# Side-chain swaps in a minibinder against an ECF sigma-70 factor

The binder covers a largely hydrophobic surface, formed by helices and the C-terminal stretch of an RNA polymerase sigma-70 factor (ECF subfamily) from Chitinophagaceae. All structures and binding outcomes here are computed, not measured.

Target: MSIDQTYTDKALLQQIADGDEQAFAQLYRHYVPRLEPFIRSITKNESLVTEVIQETFTRLWISREKLTDVEFPQTYIYRTASYVTFHYLRRQTKGQQIIAQLEQTAPGSQNEIQELLTLRDLEKTIQEAIGRLTPAQQKIFRMSRVDGLKIPEIAAQLNISPNTVKNTLVASLKSIRESAEKAGFTISILLCWIFL

Starting design, an 83-residue minibinder: SLMGKMHRGELTDEDREELRRRIARKYGDRAGDLFYDVVSAETLDDELDAAADFVDYLDEQGLASRSNLDLARRLIEIFRRYF

This is the structural model for those sequences.
Amino acid sequence: MSIDQTYTDKALLQQIADGDEQAFAQLYRHYVPRLEPFIRSITKNESLVTEVIQETFTRLWISREKLTDVEFPQTYIYRTASYVTFHYLRRQTKGQQIIAQLEQTAPGSQNEIQELLTLRDLEKTIQEAIGRLTPAQQKIFRMSRVDGLKIPEIAAQLNISPNTVKNTLVASLKSIRESAEKAGFTISILLCWIFL
Amino acid sequence: SLMGKMHRGELTDEDREELRRRIARKYGDRAGDLFYDVVSAETLDDELDAAADFVDYLDEQGLASRSNLDLARRLIEIFRRYF
Repeated sequence: MSIDQTYTDKALLQQIADGDEQAFAQLYRHYVPRLEPFIRSITKNESLVTEVIQETFTRLWISREKLTDVEFPQTYIYRTASYVTFHYLRRQTKGQQIIAQLEQTAPGSQNEIQELLTLRDLEKTIQEAIGRLTPAQQKIFRMSRVDGLKIPEIAAQLNISPNTVKNTLVASLKSIRESAEKAGFTISILLCWIFL
Repeated sequence: SLMGKMHRGELTDEDREELRRRIARKYGDRAGDLFYDVVSAETLDDELDAAADFVDYLDEQGLASRSNLDLARRLIEIFRRYF
């Protein structure tokens, strides 16, 4: 019965724009566990994680009237968190070294650092979608896409028909794609963002 | 909005033409036509192939920054791996 959070997030953003504090608390509770590991992996500082989360949600609340126009809620929330993360890092000497190292791996402007964090958000969204697959789907998906096994090899190892492997893999890929698309991650949208 | 229509899969032919024109104004008519193929693709595989062609054209002609080209290629590769 778990529902794609994109539908719930859109409804919550509309309610938050109207000043609904319970909807805001619901959004906060859902996103804090998702944002903490992301921010921690970048900052390596638990005190900064707390500050970034507080500032992120403060910005979302203060500018809540803009939330009625948000078409991609998860992307918007992660981009807000990414912007706040780099804002705080720039005020610290160690944070400037982290930013410099990121620029060496994907050189460019400060906007391109935020785009690199968008890649990490996409990969995080994909991994969470994989985690929602059934155990059988996860196993076949990983054998195919992580281990590089072909359908006949998977079928032989699992002692099931090749058609069962194919159908399970197709359903798994469709489920992952649908989750990412509902979060606003389609190649057309991303290319528009980069080049327009 | 065009982005919202794109998200919902509701682009009309007129919307796709507007996207072509916006790309063409910035990168030239050929780039616009290649991008039209991206937003008109019927399958994800065709969409990703068209996206790669668009990015390769911009690279070949020197029409976009190295960092934008690298980001776009990285995104295409993620989509091919996981979708």

Every swap is made in the binder, on the best design so far, which also serves as the comparison.

## Arg81 to Gln and Phe83 to Ile

Arg81, in binder helix 5, hydrogen-bonds through its backbone to target Arg145; the terminal Phe83 touches target Ile126, Ile176, Arg177 and Ala180. In this variant, the predicted interaction is preserved. Gln81 still bonds to Arg145, while Ile83 keeps only Arg177, adding a backbone hydrogen bond.

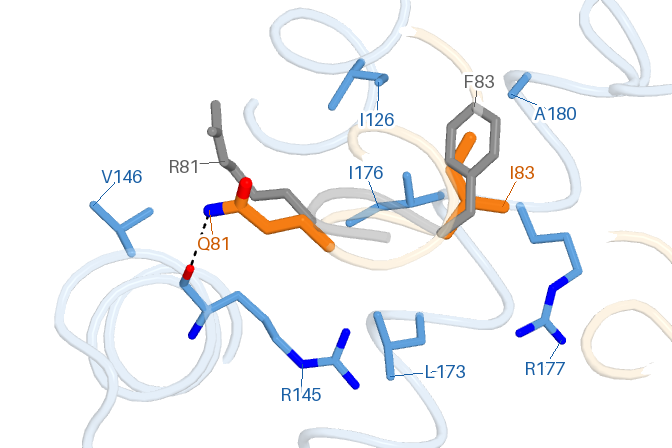
Phe83 to Ile and Arg81 to Gln near target Arg145 and Arg177, with old side chains gray, new ones orange and target residues blue. Here and below, any dashes link polar atoms that lie close in one sampled model; the text goes by what most predictions agree on, which may be fewer bonds.

## Tyr82 to Arg

Tyr82, in helix 5, rests against target Ile126, Ile130 and Phe141. Carrying arginine, the binder is predicted to bind far worse. The pose shifts and Arg82 retains only Ile126, probably because a charged chain suits this nonpolar patch poorly.

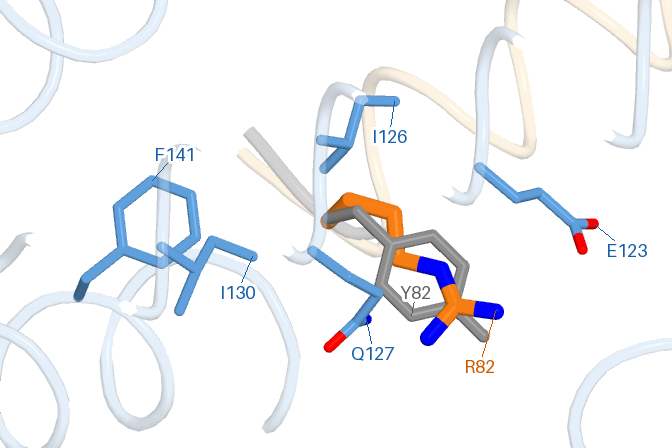
Tyr82 to Arg near target Ile126, Ile130 and Phe141, with the old binder superimposed.

## Lys26 to Arg

Lys26, in helix 2, hydrogen-bonds to the backbone of target Phe195. With arginine, modelled binding is about as tight as before. Arg26 also reaches target Leu196, but either basic side chain seems to serve.

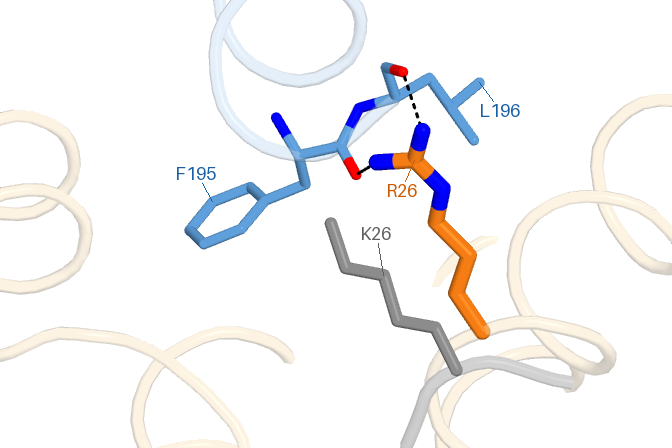
Lys26 to Arg beside target Phe195 and Leu196.

## Tyr27 to Phe and Leu44 to Phe

Tyr27, in helix 2, touches target Phe195 and hydrogen-bonds to its backbone; Leu44, in helix 4, grazes target Arg177. After both swaps, expected affinity is roughly unchanged. Phe44 leans on Arg177, and Phe27 keeps the ring contact without the apparently dispensable hydrogen bond.

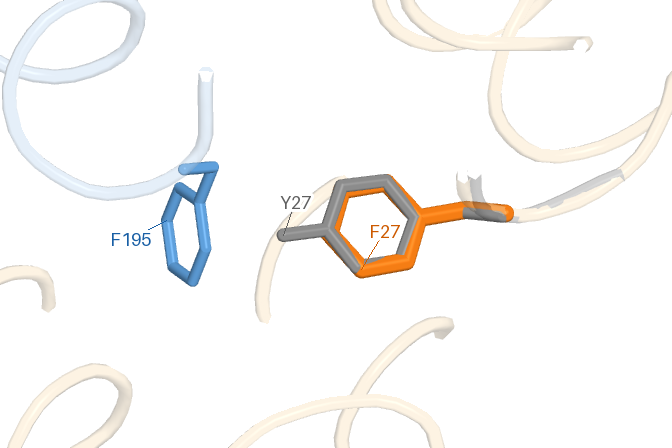
Tyr27 to Phe beside target Phe195, with the old binder superimposed.

## Met6 to His and Phe83 to Leu

Met6, in helix 1, touches target Ser188, Ile189 and Cys192; Phe83 lies between target Ile126 and Arg177. The pair makes little difference to predicted binding. His6 gives up Cys192 and Leu83 gives up Ile126, perhaps offset by their respective hydrogen bonds to Ser188 and Arg177.

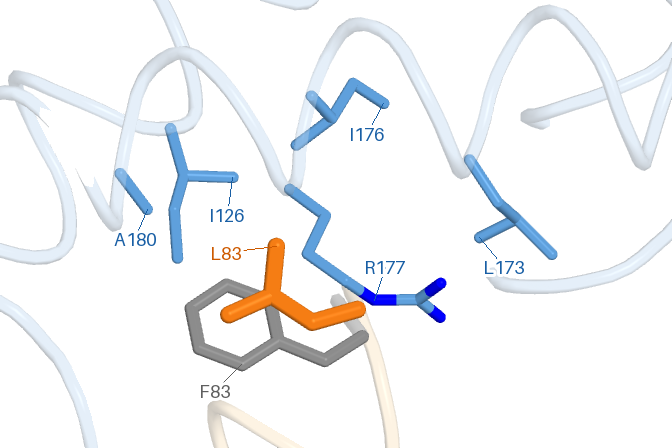
Phe83 to Leu among target Ile126, Ile176, Arg177 and Ala180.

## Met6 to Leu and Phe83 to Tyr

The same positions change, Met6 beside target Cys192 and Phe83 beside target Ile176. In this variant, the computed interaction is weakened. Leu6 loses Cys192 and Tyr83 touches only Arg177. Similar losses were tolerated above, so they alone do not explain the result.

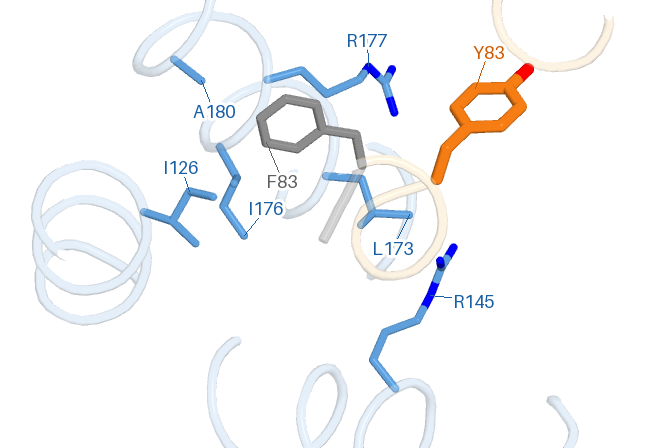
Phe83 to Tyr near target Ile126, Ile176 and Arg177.

## Leu75 to Tyr

Leu75, midway along helix 5, touches target Leu119 and Leu190. Carrying tyrosine, the binder is predicted to bind better, and this becomes the best design so far. Tyr75 adds target Leu122 and Ile194 and hydrogen-bonds to the Leu119 backbone. The larger ring probably fills this hydrophobic groove more completely.

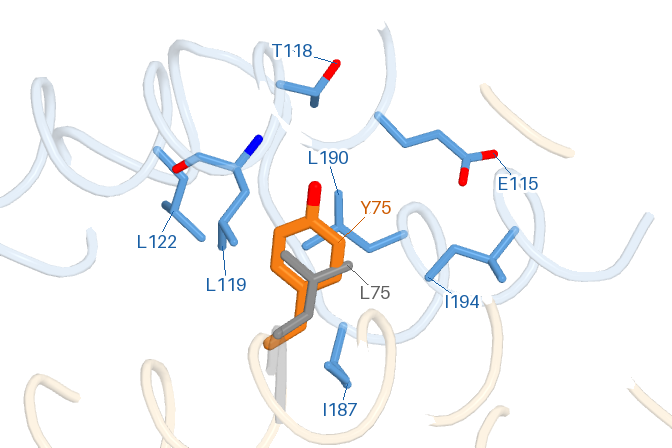
Leu75 to Tyr among target Leu119, Leu122, Leu190 and Ile194.

## Tyr27 to Ser and Val38 to Ser

Tyr27 lies against target Phe195, and Val38, in helix 3, brushes target Ser188 and Leu191. With both serines, modelled binding stays about level. Ser27 has no lasting contact and Ser38 only skims target Ile187. Binder Val55 now meets Phe195, possibly compensating.

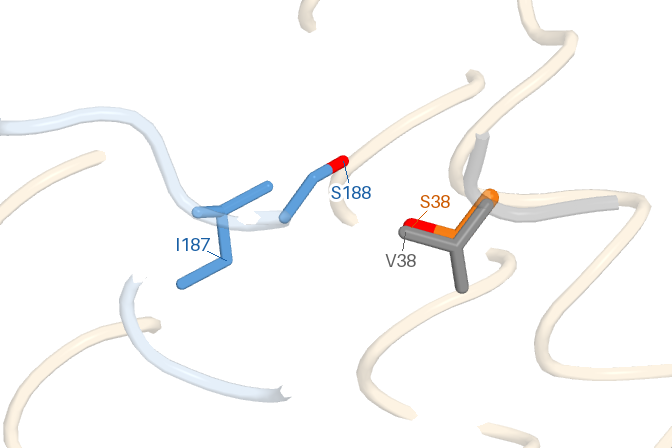
Val38 to Ser near target Ile187 and Ser188, with the old binder superimposed.

## Tyr82 to Lys

Tyr82 sits on target Ile126, Ile130 and Phe141. After this swap, the binder shows a large loss in predicted affinity. Like arginine, Lys82 reaches only Ile126, which again suggests that the patch needs a broad, uncharged side chain.

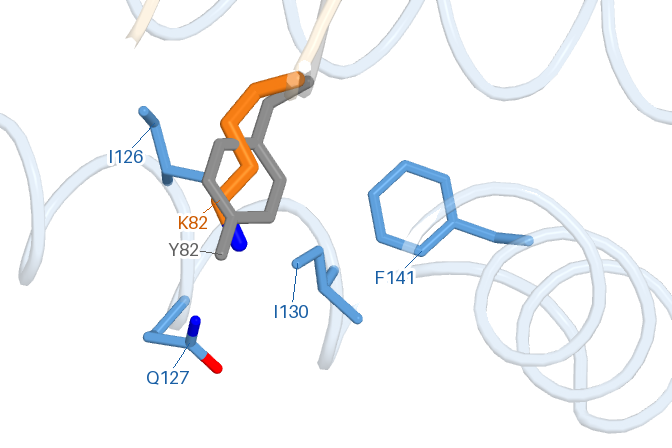
Tyr82 to Lys near target Ile126, Ile130 and Phe141.

## Phe79 to Leu and Arg81 to Gln

Phe79, in helix 5, contacts target Phe185, Thr186, Ile187 and Leu190; Arg81 now only grazes target Arg145. The pair is a large loss for computed binding. Leu79 keeps just Ile187, while Gln81 stays marginal. Since Gln81 was tolerated in another pairing, the missing ring is the likelier cause.

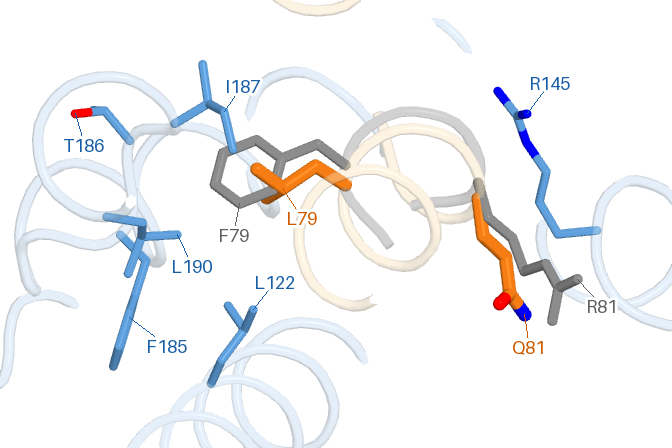
Phe79 to Leu and Arg81 to Gln near target Arg145, Phe185, Ile187 and Leu190.

## Arg74 to Leu

Arg74, in helix 5, touches target Leu119 and forms a salt bridge with target Glu123. In the leucine variant, the predicted interaction is weakened. Leu74 meets target Phe38 instead, which apparently cannot make up for the lost charge pair.

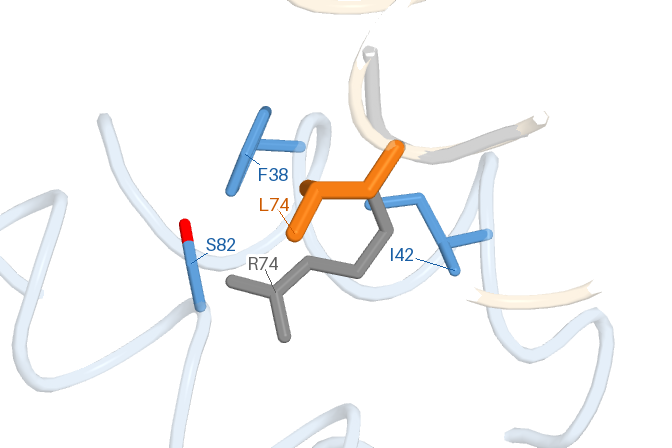
Arg74 to Leu near target Phe38, Ile42 and Ser82, with the old binder superimposed.

## His7 to Tyr and Leu71 to Phe

His7, in helix 1, touches target Phe72 and hydrogen-bonds to the backbone of target Glu181; Leu71, in helix 5, touches target Glu115, Leu119 and Ile194. Carrying both swaps, the binder is expected to bind better and becomes the best design so far. Tyr7 moves to target Gly184 and Ile189, Phe71 lies along target Glu112, Glu115 and Leu116, and binder Tyr75 gains hydrogen bonds to Glu115. The larger rings may cover more surface, but neither swap is tested alone.

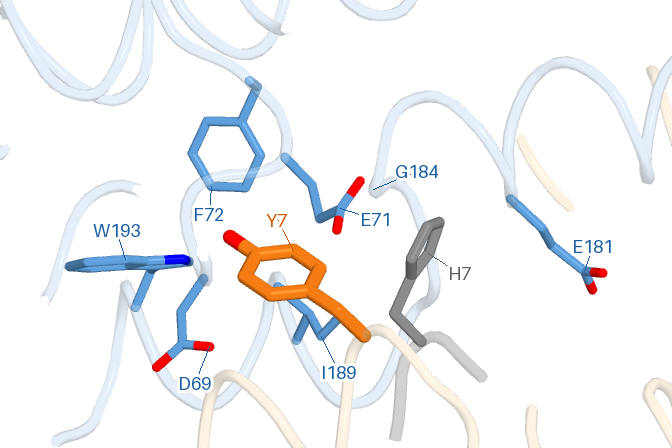
His7 to Tyr near target Phe72, Glu181, Gly184 and Ile189.

## Phe54 to Val and Tyr75 to Gln

Phe54, in helix 4, touches target Phe195; Tyr75 occupies the groove and bonds to target Glu115. With these swaps, modelled binding is far looser. The pose shifts, Val54 loses steady contact and Gln75 keeps only target Leu190. Removing either ring could be responsible.

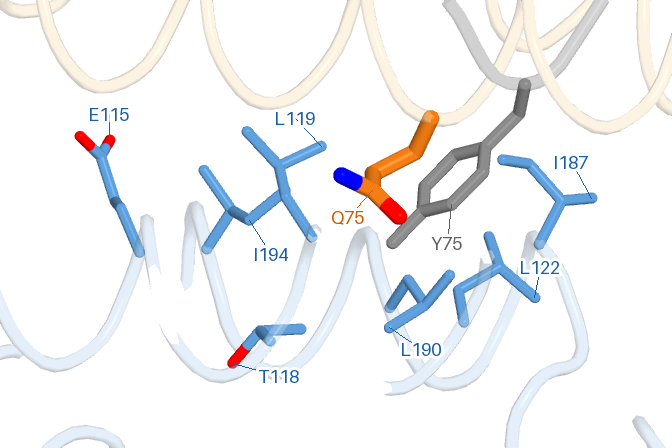
Tyr75 to Gln near target Glu115, Leu119, Leu122 and Leu190.

## Asn68 to Asp

Asn68, in helix 5, touches target Ile194 and Phe195. After the swap, predicted affinity is on a par with the best design so far. Asp68 keeps both contacts and pairs with target Arg79, but nears the like-charged target Glu115, which loses its bonds to binder Tyr75. These effects may cancel.

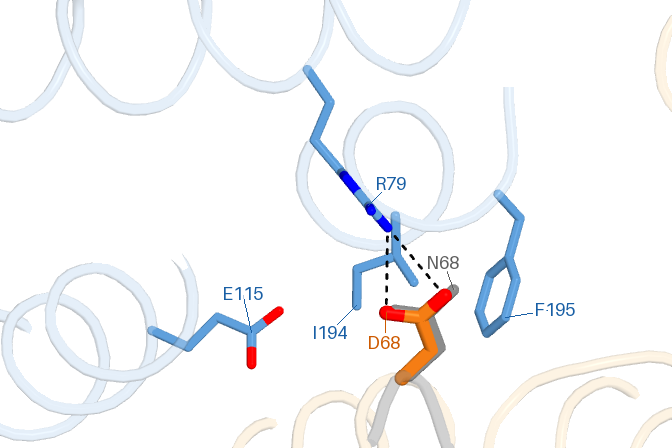
Asn68 to Asp near target Arg79, Glu115 and Phe195, with the old binder superimposed.

## Leu19 to Ile and Phe71 to Tyr

Leu19, in helix 2, brushes target Cys192 and Leu196; Phe71 touches target Glu112, Glu115 and Leu116. The pair is about neutral for computed binding. Ile19 drifts out of contact and Tyr71 meets target Glu115 and Leu119, suggesting that either ring fits here.

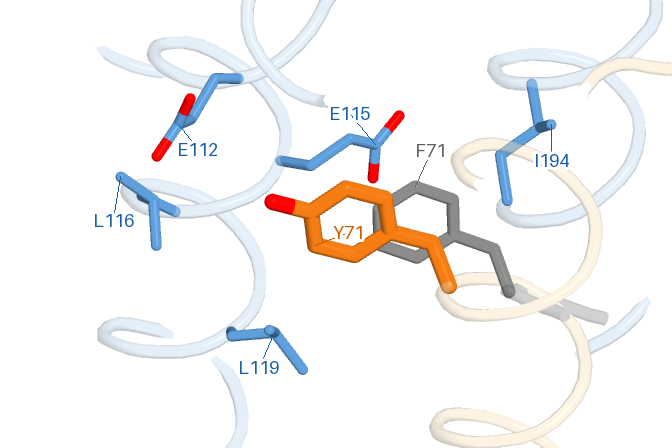
Phe71 to Tyr near target Glu112, Glu115, Leu116 and Leu119.

## Tyr7 to Phe and Phe79 to Tyr

Tyr7 touches target Gly184 and Ile189, and Phe79 touches target Thr186, Ile187 and Leu190. In this variant, the predicted interaction is weakened. Phe7 meets target Ile42, Phe86, Ile189 and Trp193. Tyr79 keeps Ile187, adds target Leu122 and bonds to the backbone of target Phe185, but leaves Thr186 and Leu190. Its hydroxyl may displace the ring, although neither swap is isolated.

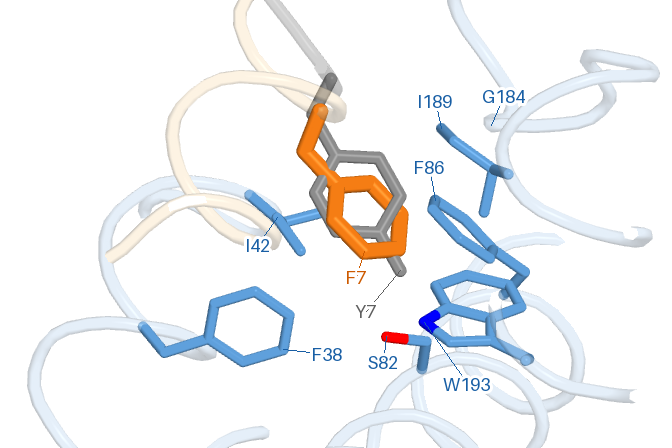
Tyr7 to Phe near target Ile42, Phe86, Ile189 and Trp193, with the old binder superimposed.

## Phe54 to Tyr and Phe83 to Met

Phe54 rests on target Phe195, and Phe83 on target Ile126, Ile176, Arg177 and Ala180. Carrying both swaps, the binder is predicted to bind better and becomes the best design so far. Both residues keep these contacts, and Met83 adds a backbone hydrogen bond to Arg177. Ile83 and Leu83 also made that bond, so methionine's flexible fit may matter more, though Tyr54 could equally contribute.

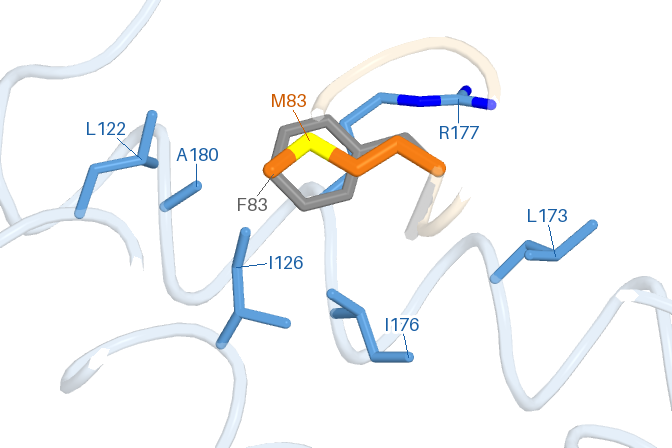
Phe83 to Met among target Ile126, Ile176, Arg177 and Ala180, with the old binder superimposed.

## Tyr75 to Met

Tyr75 bonds to target Glu115 and touches target Thr118, Leu119, Leu122, Leu190 and Ile194. With methionine, modelled binding is looser. Met75 keeps only the leucines, suggesting that a hydrophobic chain cannot match tyrosine's breadth and polar tip.

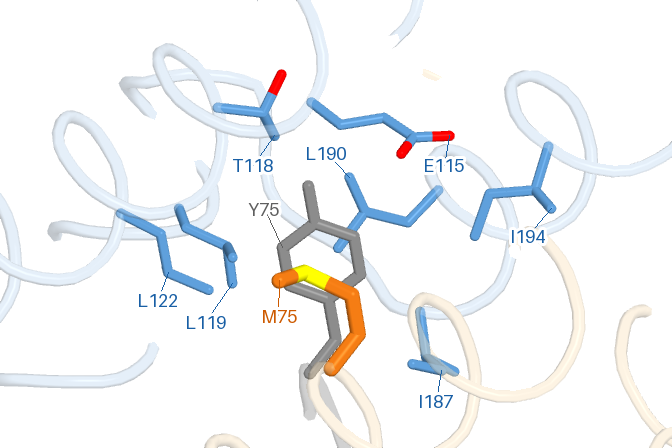
Tyr75 to Met near target Glu115, Leu119, Leu122 and Ile194.

## The final design

The best design overall carries His7 to Tyr, Phe54 to Tyr, Leu71 to Phe, Leu75 to Tyr and Phe83 to Met. It is predicted to bind far better than the starting design, with a confidently modelled interface.

Final sequence: SLMGKMYRGELTDEDREELRRRIARKYGDRAGDLFYDVVSAETLDDELDAAADYVDYLDEQGLASRSNLDFARRYIEIFRRYM

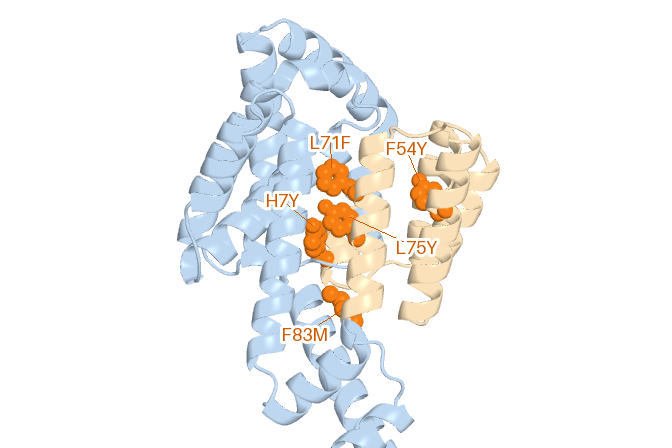
The final complex, with the target pale blue, the binder pale orange and the changed side chains as orange spheres.

## What this target wants from a binder

The predictions favor aromatic residues along binder helix 5: Tyr75 in the groove between target Leu119 and Ile194, Phe79 against target Ile187 and Leu190, and Tyr82 on target Ile126, Ile130 and Phe141. They also favor Arg74 opposite target Glu123.

With support only from paired swaps, they favor Tyr7 near target Ile189, Phe or Tyr at binder position 71, Tyr54 against target Phe195, and Met83 beside target Ile176. Binder positions 26, 27, 38, 68 and 81 appear more tolerant.

The swaps to avoid are a positive charge at binder position 82, a smaller side chain at 75 and leucine at 74. Designs that replace Phe79, shrink position 54 or place tyrosine at 83 also have weaker predicted binding, though each carries a second swap.